Engineer: The target is a nuclease-related domain-containing protein from Bacillaceae, possibly just one domain of it: MLYKSRTKPVELKQLSSLDTRMTLPSKDKQHFINLSRGYEGEVLFDSLTEKLTCDCLLLNDLLLKANNSLFQIDSLLISSRKIHLFEVKNFEGDYNYETNRFVKLPQYEITNPLHQLSRSESLLRQLLLKDNINLPIEASLIFINPEFTLYQAPLNKPMIFSNPDQKLLERIKFNAFQFK

The starting design is a 70-residue minibinder: MPDELDEEFIEELFAAAKLEISDDGRYVIVEFPGNNLPNFIHFARPGESLEEALERKKESYRKFLEERLQ

In silico complex, binder last:
Amino acid sequence: MLYKSRTKPVELKQLSSLDTRMTLPSKDKQHFINLSRGYEGEVLFDSLTEKLTCDCLLLNDLLLKANNSLFQIDSLLISSRKIHLFEVKNFEGDYNYETNRFVKLPQYEITNPLHQLSRSESLLRQLLLKDNINLPIEASLIFINPEFTLYQAPLNKPMIFSNPDQKLLERIKFNAFQFK
Amino acid sequence: MPDELDEEFIEELFAAAKLEISDDGRYVIVEFPGNNLPNFIHFARPGESLEEALERKKESYRKFLEERLQ
């Protein structure tokens, strides 16, 4: 089932070691915090998907190349019927969605994670078609931090709002095992 | 519509809110029917009831509305 596990990024290991030995400059400290939070969210999601007892392949922390473009995928779950692409965001605080923009309130616009998801899905599709793989791809954006609030949430987008628990596993299982 | 978003207005607004609770009871979609006001999705913290989670968001929502109505 688990075919490829996640490893802690080298940069995160280095920053963690430095942070225990010195006071990091503010820019490096913020970068370390952001990397740490991202990794924590991904590890938490891995702990949920590892509980899956399905006949499927789970690949975490993939670095792939399509058309000379590198792209990273947080988790890929492959069944006989479909491929699930998951991107995990460990955002905390209050966000607003308006006009295809995500803004951390009061005014800090972030890179739109739905656009990042769509790009990864498109590149994965191209890679799979090159190898004559026509399984449908279901891409989902996972918001895993319980301190996350989204104002004006677009309920018709591929976003899953999850606290890591049993119900998330049931949703993943259901979507992965729709029969032929 | 009141010219100011005082605590009484916010309390009445949340009392009439439509709640769609997740299957696991850990997050809620909050809507305000009959008003043209933004919805939101919010999580309960570990050990927190949904009522407690909503209560702590009232001030944040008031500030969000103030910025939009200005």

Where do they meet?

Analyst: The binder's third strand pairs with the target's F148–Y151 strand, with F161 nearby, while its second helix lies against target D94, N96 and Y151. Residues numbered up to 70 are the binder's here, and higher ones are the target's. Every structure and outcome comes from computational prediction, not measurement.

Engineer: Is the variant with R45D and F64R a stronger or weaker binder than the starting design?

Analyst: Weaker, as predicted, with no reliable pose. Loop residue R45 forms a salt bridge with target E147, which aspartate would probably repel. Helical F64 packs against N96 and Y151, where arginine replaces a ring with a charge. Either could be responsible.

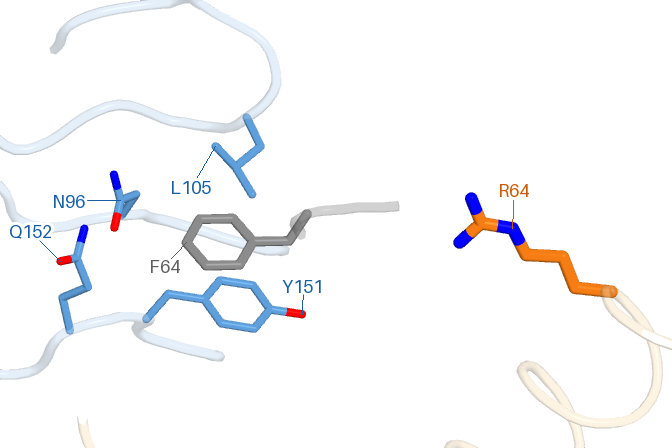
F64R near target N96, L105, Y151 and Q152, overlaid on the earlier design's pose, with the old side chain gray, the new one orange and target residues blue. The close-ups each come from a single predicted structure, whose polar contacts are dashed; the text goes by what most predictions agree on, which may be fewer bonds.

Engineer: Do K57R and S60I, both in the second helix, give better affinity?

Analyst: No, poorer predicted affinity, and the placement is uncertain. K57 makes a salt bridge with target D94 and a hydrogen bond to T149, while S60 only grazes D94 and Y151. Arginine keeps the charge, but both replacements are bulkier and may crowd this spot.

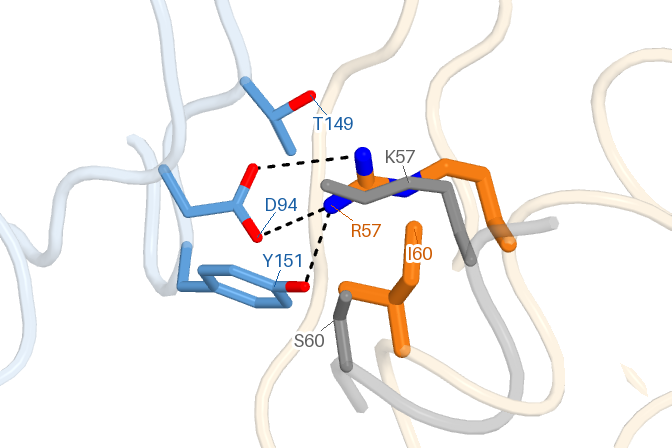
K57R and S60I beside target D94, T149 and Y151.

Engineer: Could N39K and F43I cost the binder some grip?

Analyst: Yes, the modelled grip loosens, and no clear pose emerges. Loop residue N39 hydrogen-bonds to the backbone of target Q152 and A153, a fit that long lysine may not reproduce. Strand residue F43 packs against P146, F148, F161 and S162, which shorter, branched isoleucine may struggle to reach.

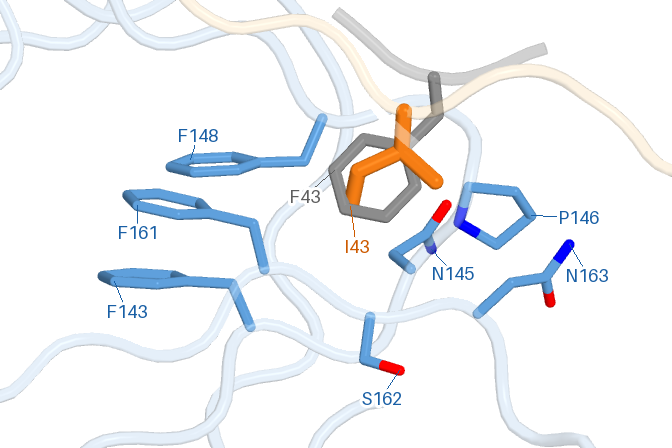
F43I among target P146, F148, F161 and S162.

Engineer: Is binding lost with Y27S and F43M?

Analyst: No, a large gain is predicted, and this variant becomes the running best. In the second strand, S27 still touches target F161, as the tyrosine does, and adds a hydrogen bond to its backbone. M43 keeps the phenylalanine's partners, and its flexible, nonpolar chain may fit them more comfortably. S60 also gains a backbone hydrogen bond with Y151. The credit belongs to the pair.

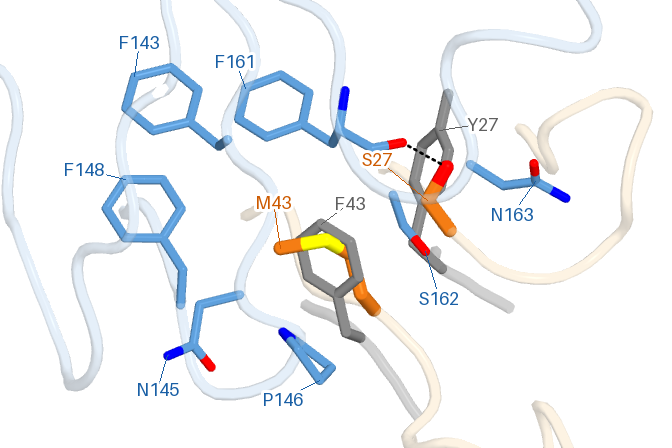
F43M and Y27S near target P146, F148, F161 and S162.

Engineer: Do I41L and M43E sacrifice binding strength?

Analyst: Yes, a great deal of predicted strength, leaving no dependable pose. I41 pairs with the backbone of target L150 and packs against A153 and F161. Leucine changes that shape, while glutamate at 43 brings charge into a largely nonpolar patch, which seems the likelier problem.

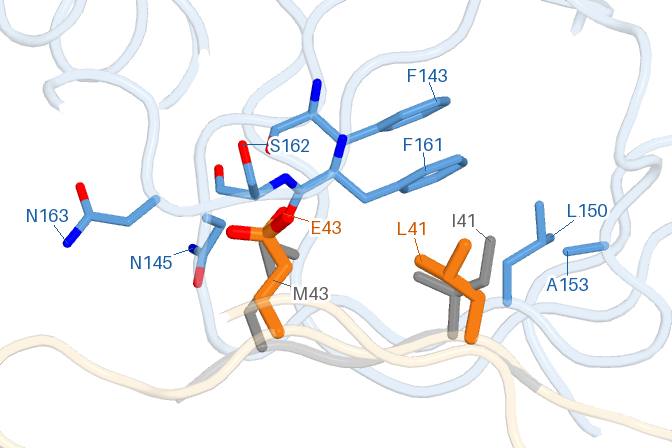
M43E and I41L near target L150, A153, F161 and S162.

Engineer: Is the variant with I41Y and K57N stronger or weaker than the running best?

Analyst: Much weaker, by prediction. Y41 keeps the L150 pairing, packs against F148, F161 and S162, and hydrogen-bonds to the F161 backbone. However, S27 loses its own bond to that backbone, M43 leaves F161 and F40 leaves T149. Short, neutral N57 gives up both D94 and T149. Tyrosine's new contacts apparently cannot cover these losses.

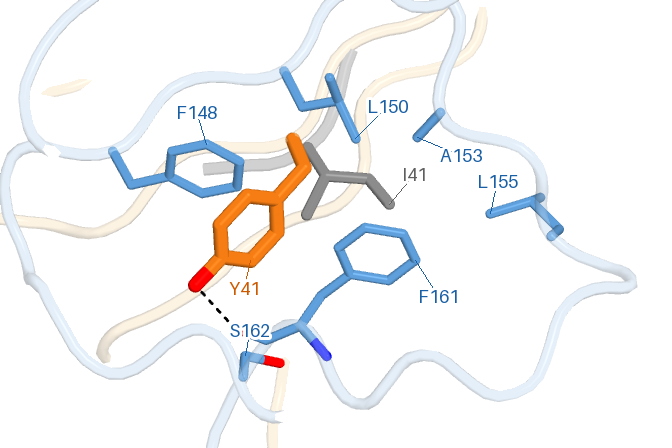
I41Y beside target F148, L150, F161 and S162.

Engineer: Do D23Q and I41F give better affinity?

Analyst: No, computed affinity is about equal, so neither is kept. Loop position 23 goes from no stable contact to touching target Q166 and hydrogen-bonding to E170. F41 keeps the strand pairing and trades A153 for F148, but M43 again leaves F161, and F40 and F64 lose some packing. Gains and losses seem to cancel.

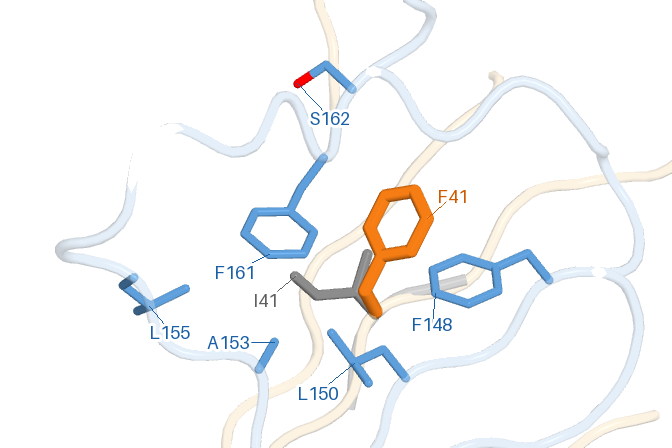
I41F near target F148, L150, A153 and F161.

Engineer: Could F40M and R45K loosen the grip?

Analyst: No, the predicted grip tightens, making this the running best. On the third strand, M40 packs against target T149 and Y151 as the phenylalanine does, and K45 preserves the E147 salt bridge. Elsewhere, F64 slips off L105 and D24 approaches the like-charged D165, so the contacts do not explain the gain.

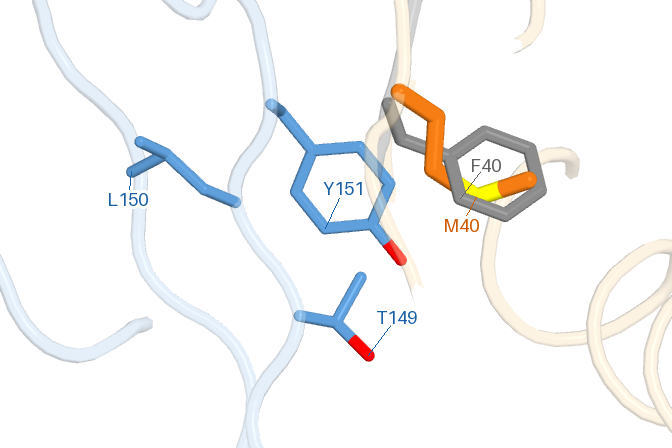
F40M against target T149, L150 and Y151.

Engineer: Is binding lost with N39D and E67A?

Analyst: Yes, predicted binding declines sharply, and the pose is unresolved. Helical E67 has no lasting target contact, so suspicion falls on position 39. Aspartate matches asparagine in size but cannot donate a side-chain hydrogen bond, which may matter beside the backbone of Q152 and A153.

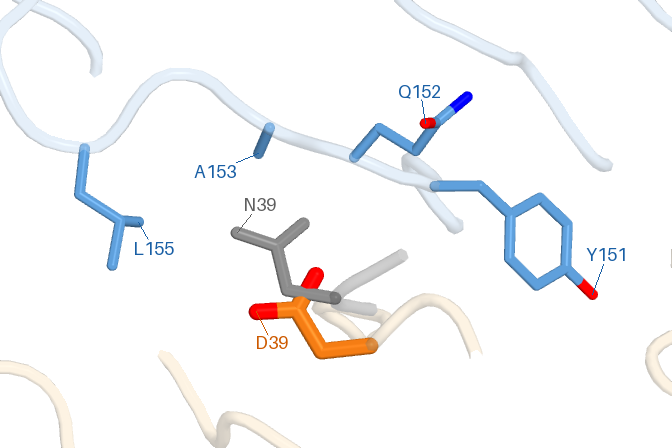
N39D beside target Y151, Q152 and A153.

Engineer: Do M40H and K57S sacrifice strength?

Analyst: Yes, the predicted loss is large, with no trustworthy placement. Histidine puts a polar ring where methionine packs against target T149 and Y151. Serine lacks the reach and charge for lysine's salt bridge with D94. Both could contribute.

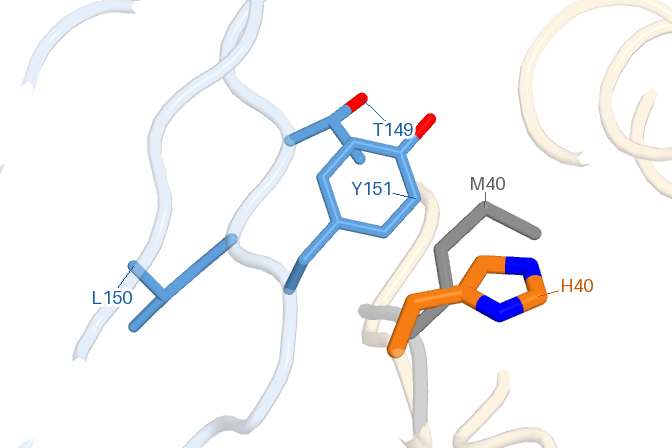
M40H next to target T149, L150 and Y151.

Engineer: Is the variant with D23P and I29V stronger or weaker?

Analyst: Neither, it is predicted to be about on par, and the running best stands. There, D23 has a salt bridge with target R171, which proline merely brushes. Second-strand V29 preserves isoleucine's packing against L155, and R68 gains a hydrogen bond to Q152. The peripheral salt bridge looks dispensable.

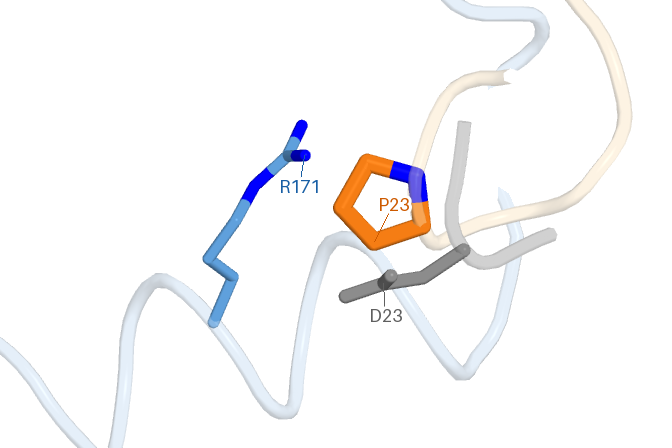
D23P near target R171.

Engineer: Do P46E and S60I improve affinity?

Analyst: No, expected affinity is far poorer, and the pose is in doubt. Binder loop residue P46 rests against target P146, and glutamate would add negative charge near E147. S60 has a backbone hydrogen bond with Y151, where isoleucine may be too bulky. S60I appears in both this loss and an earlier one, though never alone.

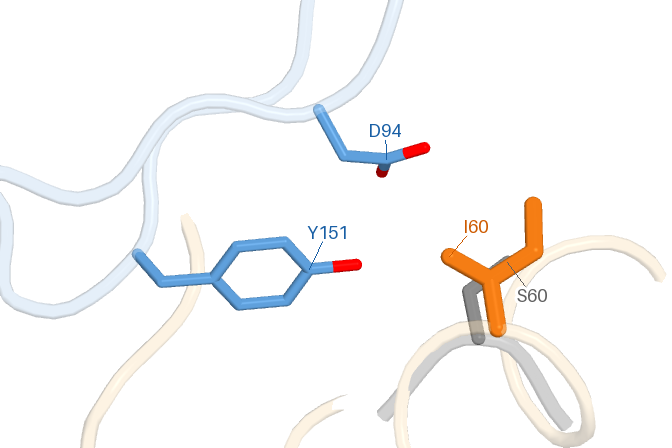
S60I beside target D94 and Y151.

Engineer: Could F64I and E67Q cost some grip?

Analyst: Yes, the modelled grip loosens greatly, without a convincing pose. E67 is not a regular contact, whereas F64 lies against target N96 and Y151. Isoleucine is still hydrophobic, so the broad aromatic face may be what counts, consistent with the F64R variant.

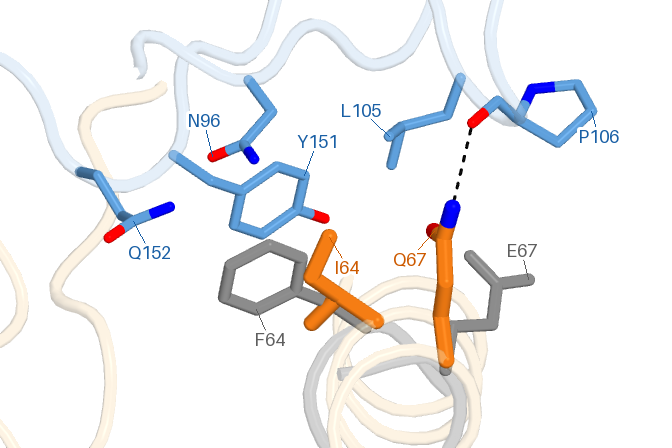
F64I and E67Q near target N96, L105, Y151 and Q152.

Engineer: Is binding lost with P38E and Y61F?

Analyst: Yes, predicted binding falls steeply, and the binder has no settled position. P38 packs against target Q152 and may stiffen the loop leading into the paired strand. Helical Y61 packs against Y151, and phenylalanine removes only its hydroxyl. The loop change seems more disruptive, but the two are not separated.

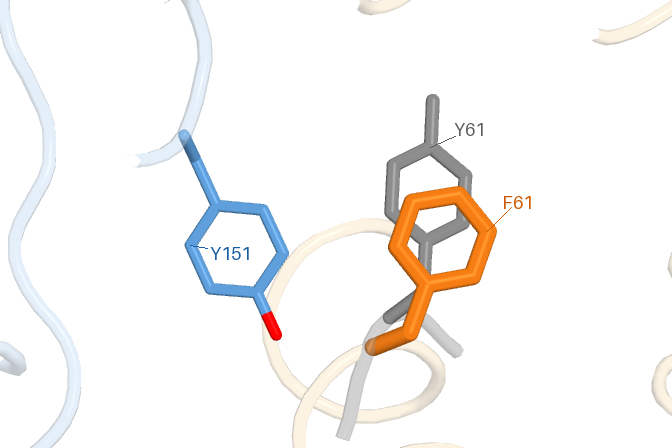
Y61F against target Y151.

Engineer: Do M43H and Y61L sacrifice strength?

Analyst: Yes, heavily in the prediction, with the docking left unclear. Histidine is stiffer and more polar than methionine, probably a poor match for target P146, F148 and F161. Leucine at 61 removes the ring that meets Y151.

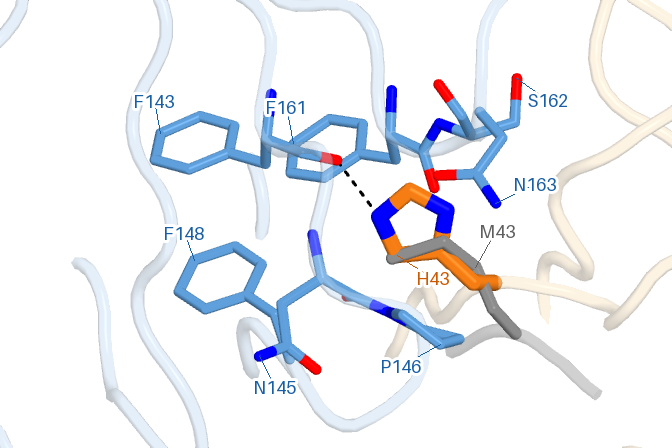
M43H among target P146, F148, F161 and S162.

Engineer: Is the variant with H42Q and R68F stronger or weaker?

Analyst: Stronger, as predicted, and it becomes the running best. On the third strand, H42 only skims target F148 and T149, whereas glutamine's flexible amide hydrogen-bonds to T149 and the P146 backbone. Helical F68 exchanges arginine's E98 salt bridge for packing against Q152, and F64 regains L105. Together these appear to outweigh losing the R26–N163 contact and the S60–Y151 bond.

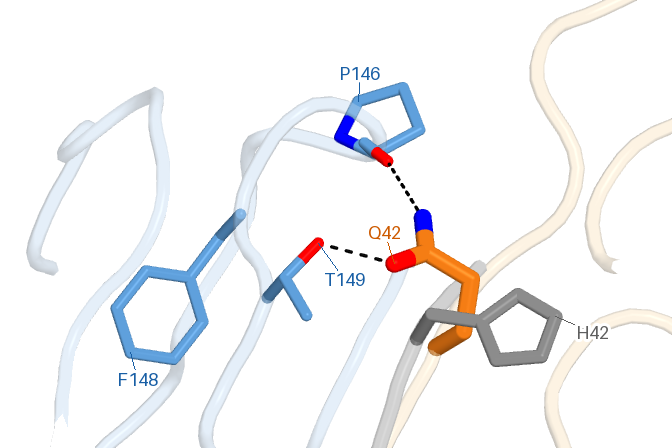
H42Q beside target P146, F148 and T149.

Engineer: Do D23H and E31L give better affinity?

Analyst: No, predicted affinity is about equal, so neither is carried forward. D23 now barely reaches target K167, while histidine packs against R171 and neighbouring D24 gains a backbone hydrogen bond with K167. Second-strand E31 only grazes L155, and leucine finds no steady partner. These edges seem to matter little.

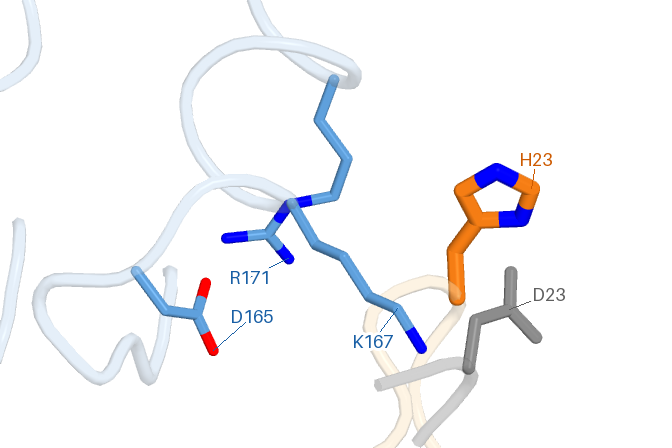
D23H near target D165, K167 and R171.

Engineer: Which design comes out best overall?

Analyst: The one combining Y27S, F43M, F40M, R45K, H42Q and R68F. It is predicted to bind far better than the start, with a confidently modelled interface: MPDELDEEFIEELFAAAKLEISDDGRSVIVEFPGNNLPNMIQMAKPGESLEEALERKKESYRKFLEEFLQ

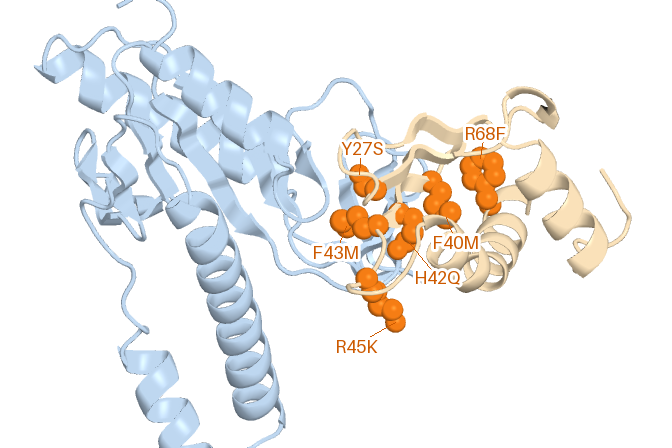
The final complex, with the target pale blue, the binder pale orange and side chains that differ from the start as orange spheres.

Engineer: So what does this target want from a binder?

Analyst: The predictions favor a paired strand, with binder N39 and I41 bonded to the backbones of target Q152 and L150. Along it, they favor proline at 38, asparagine at 39, a hydrophobic residue at 41, flexible nonpolar methionines at 40 and 43, and glutamine's hydrogen bonds at 42. Positive charges at 45 and 57 meet target E147 and D94, with lysine preferred at both. On the helix, aromatic Y61 and F64 cover Y151, and F68 meets Q152. Serine at 27 accompanies the large gain, although its target contacts do not persist in the final design.

The predictions disfavor acidic residues at 38, 39, 43, 45 and 46, histidine at 40 or 43, isoleucine at 60, and giving up K57 or the rings at 61 and 64. Positions 23, 29 and 31 look tolerant of the changes tried. Since substitutions always come in pairs, each single-position preference remains an inference.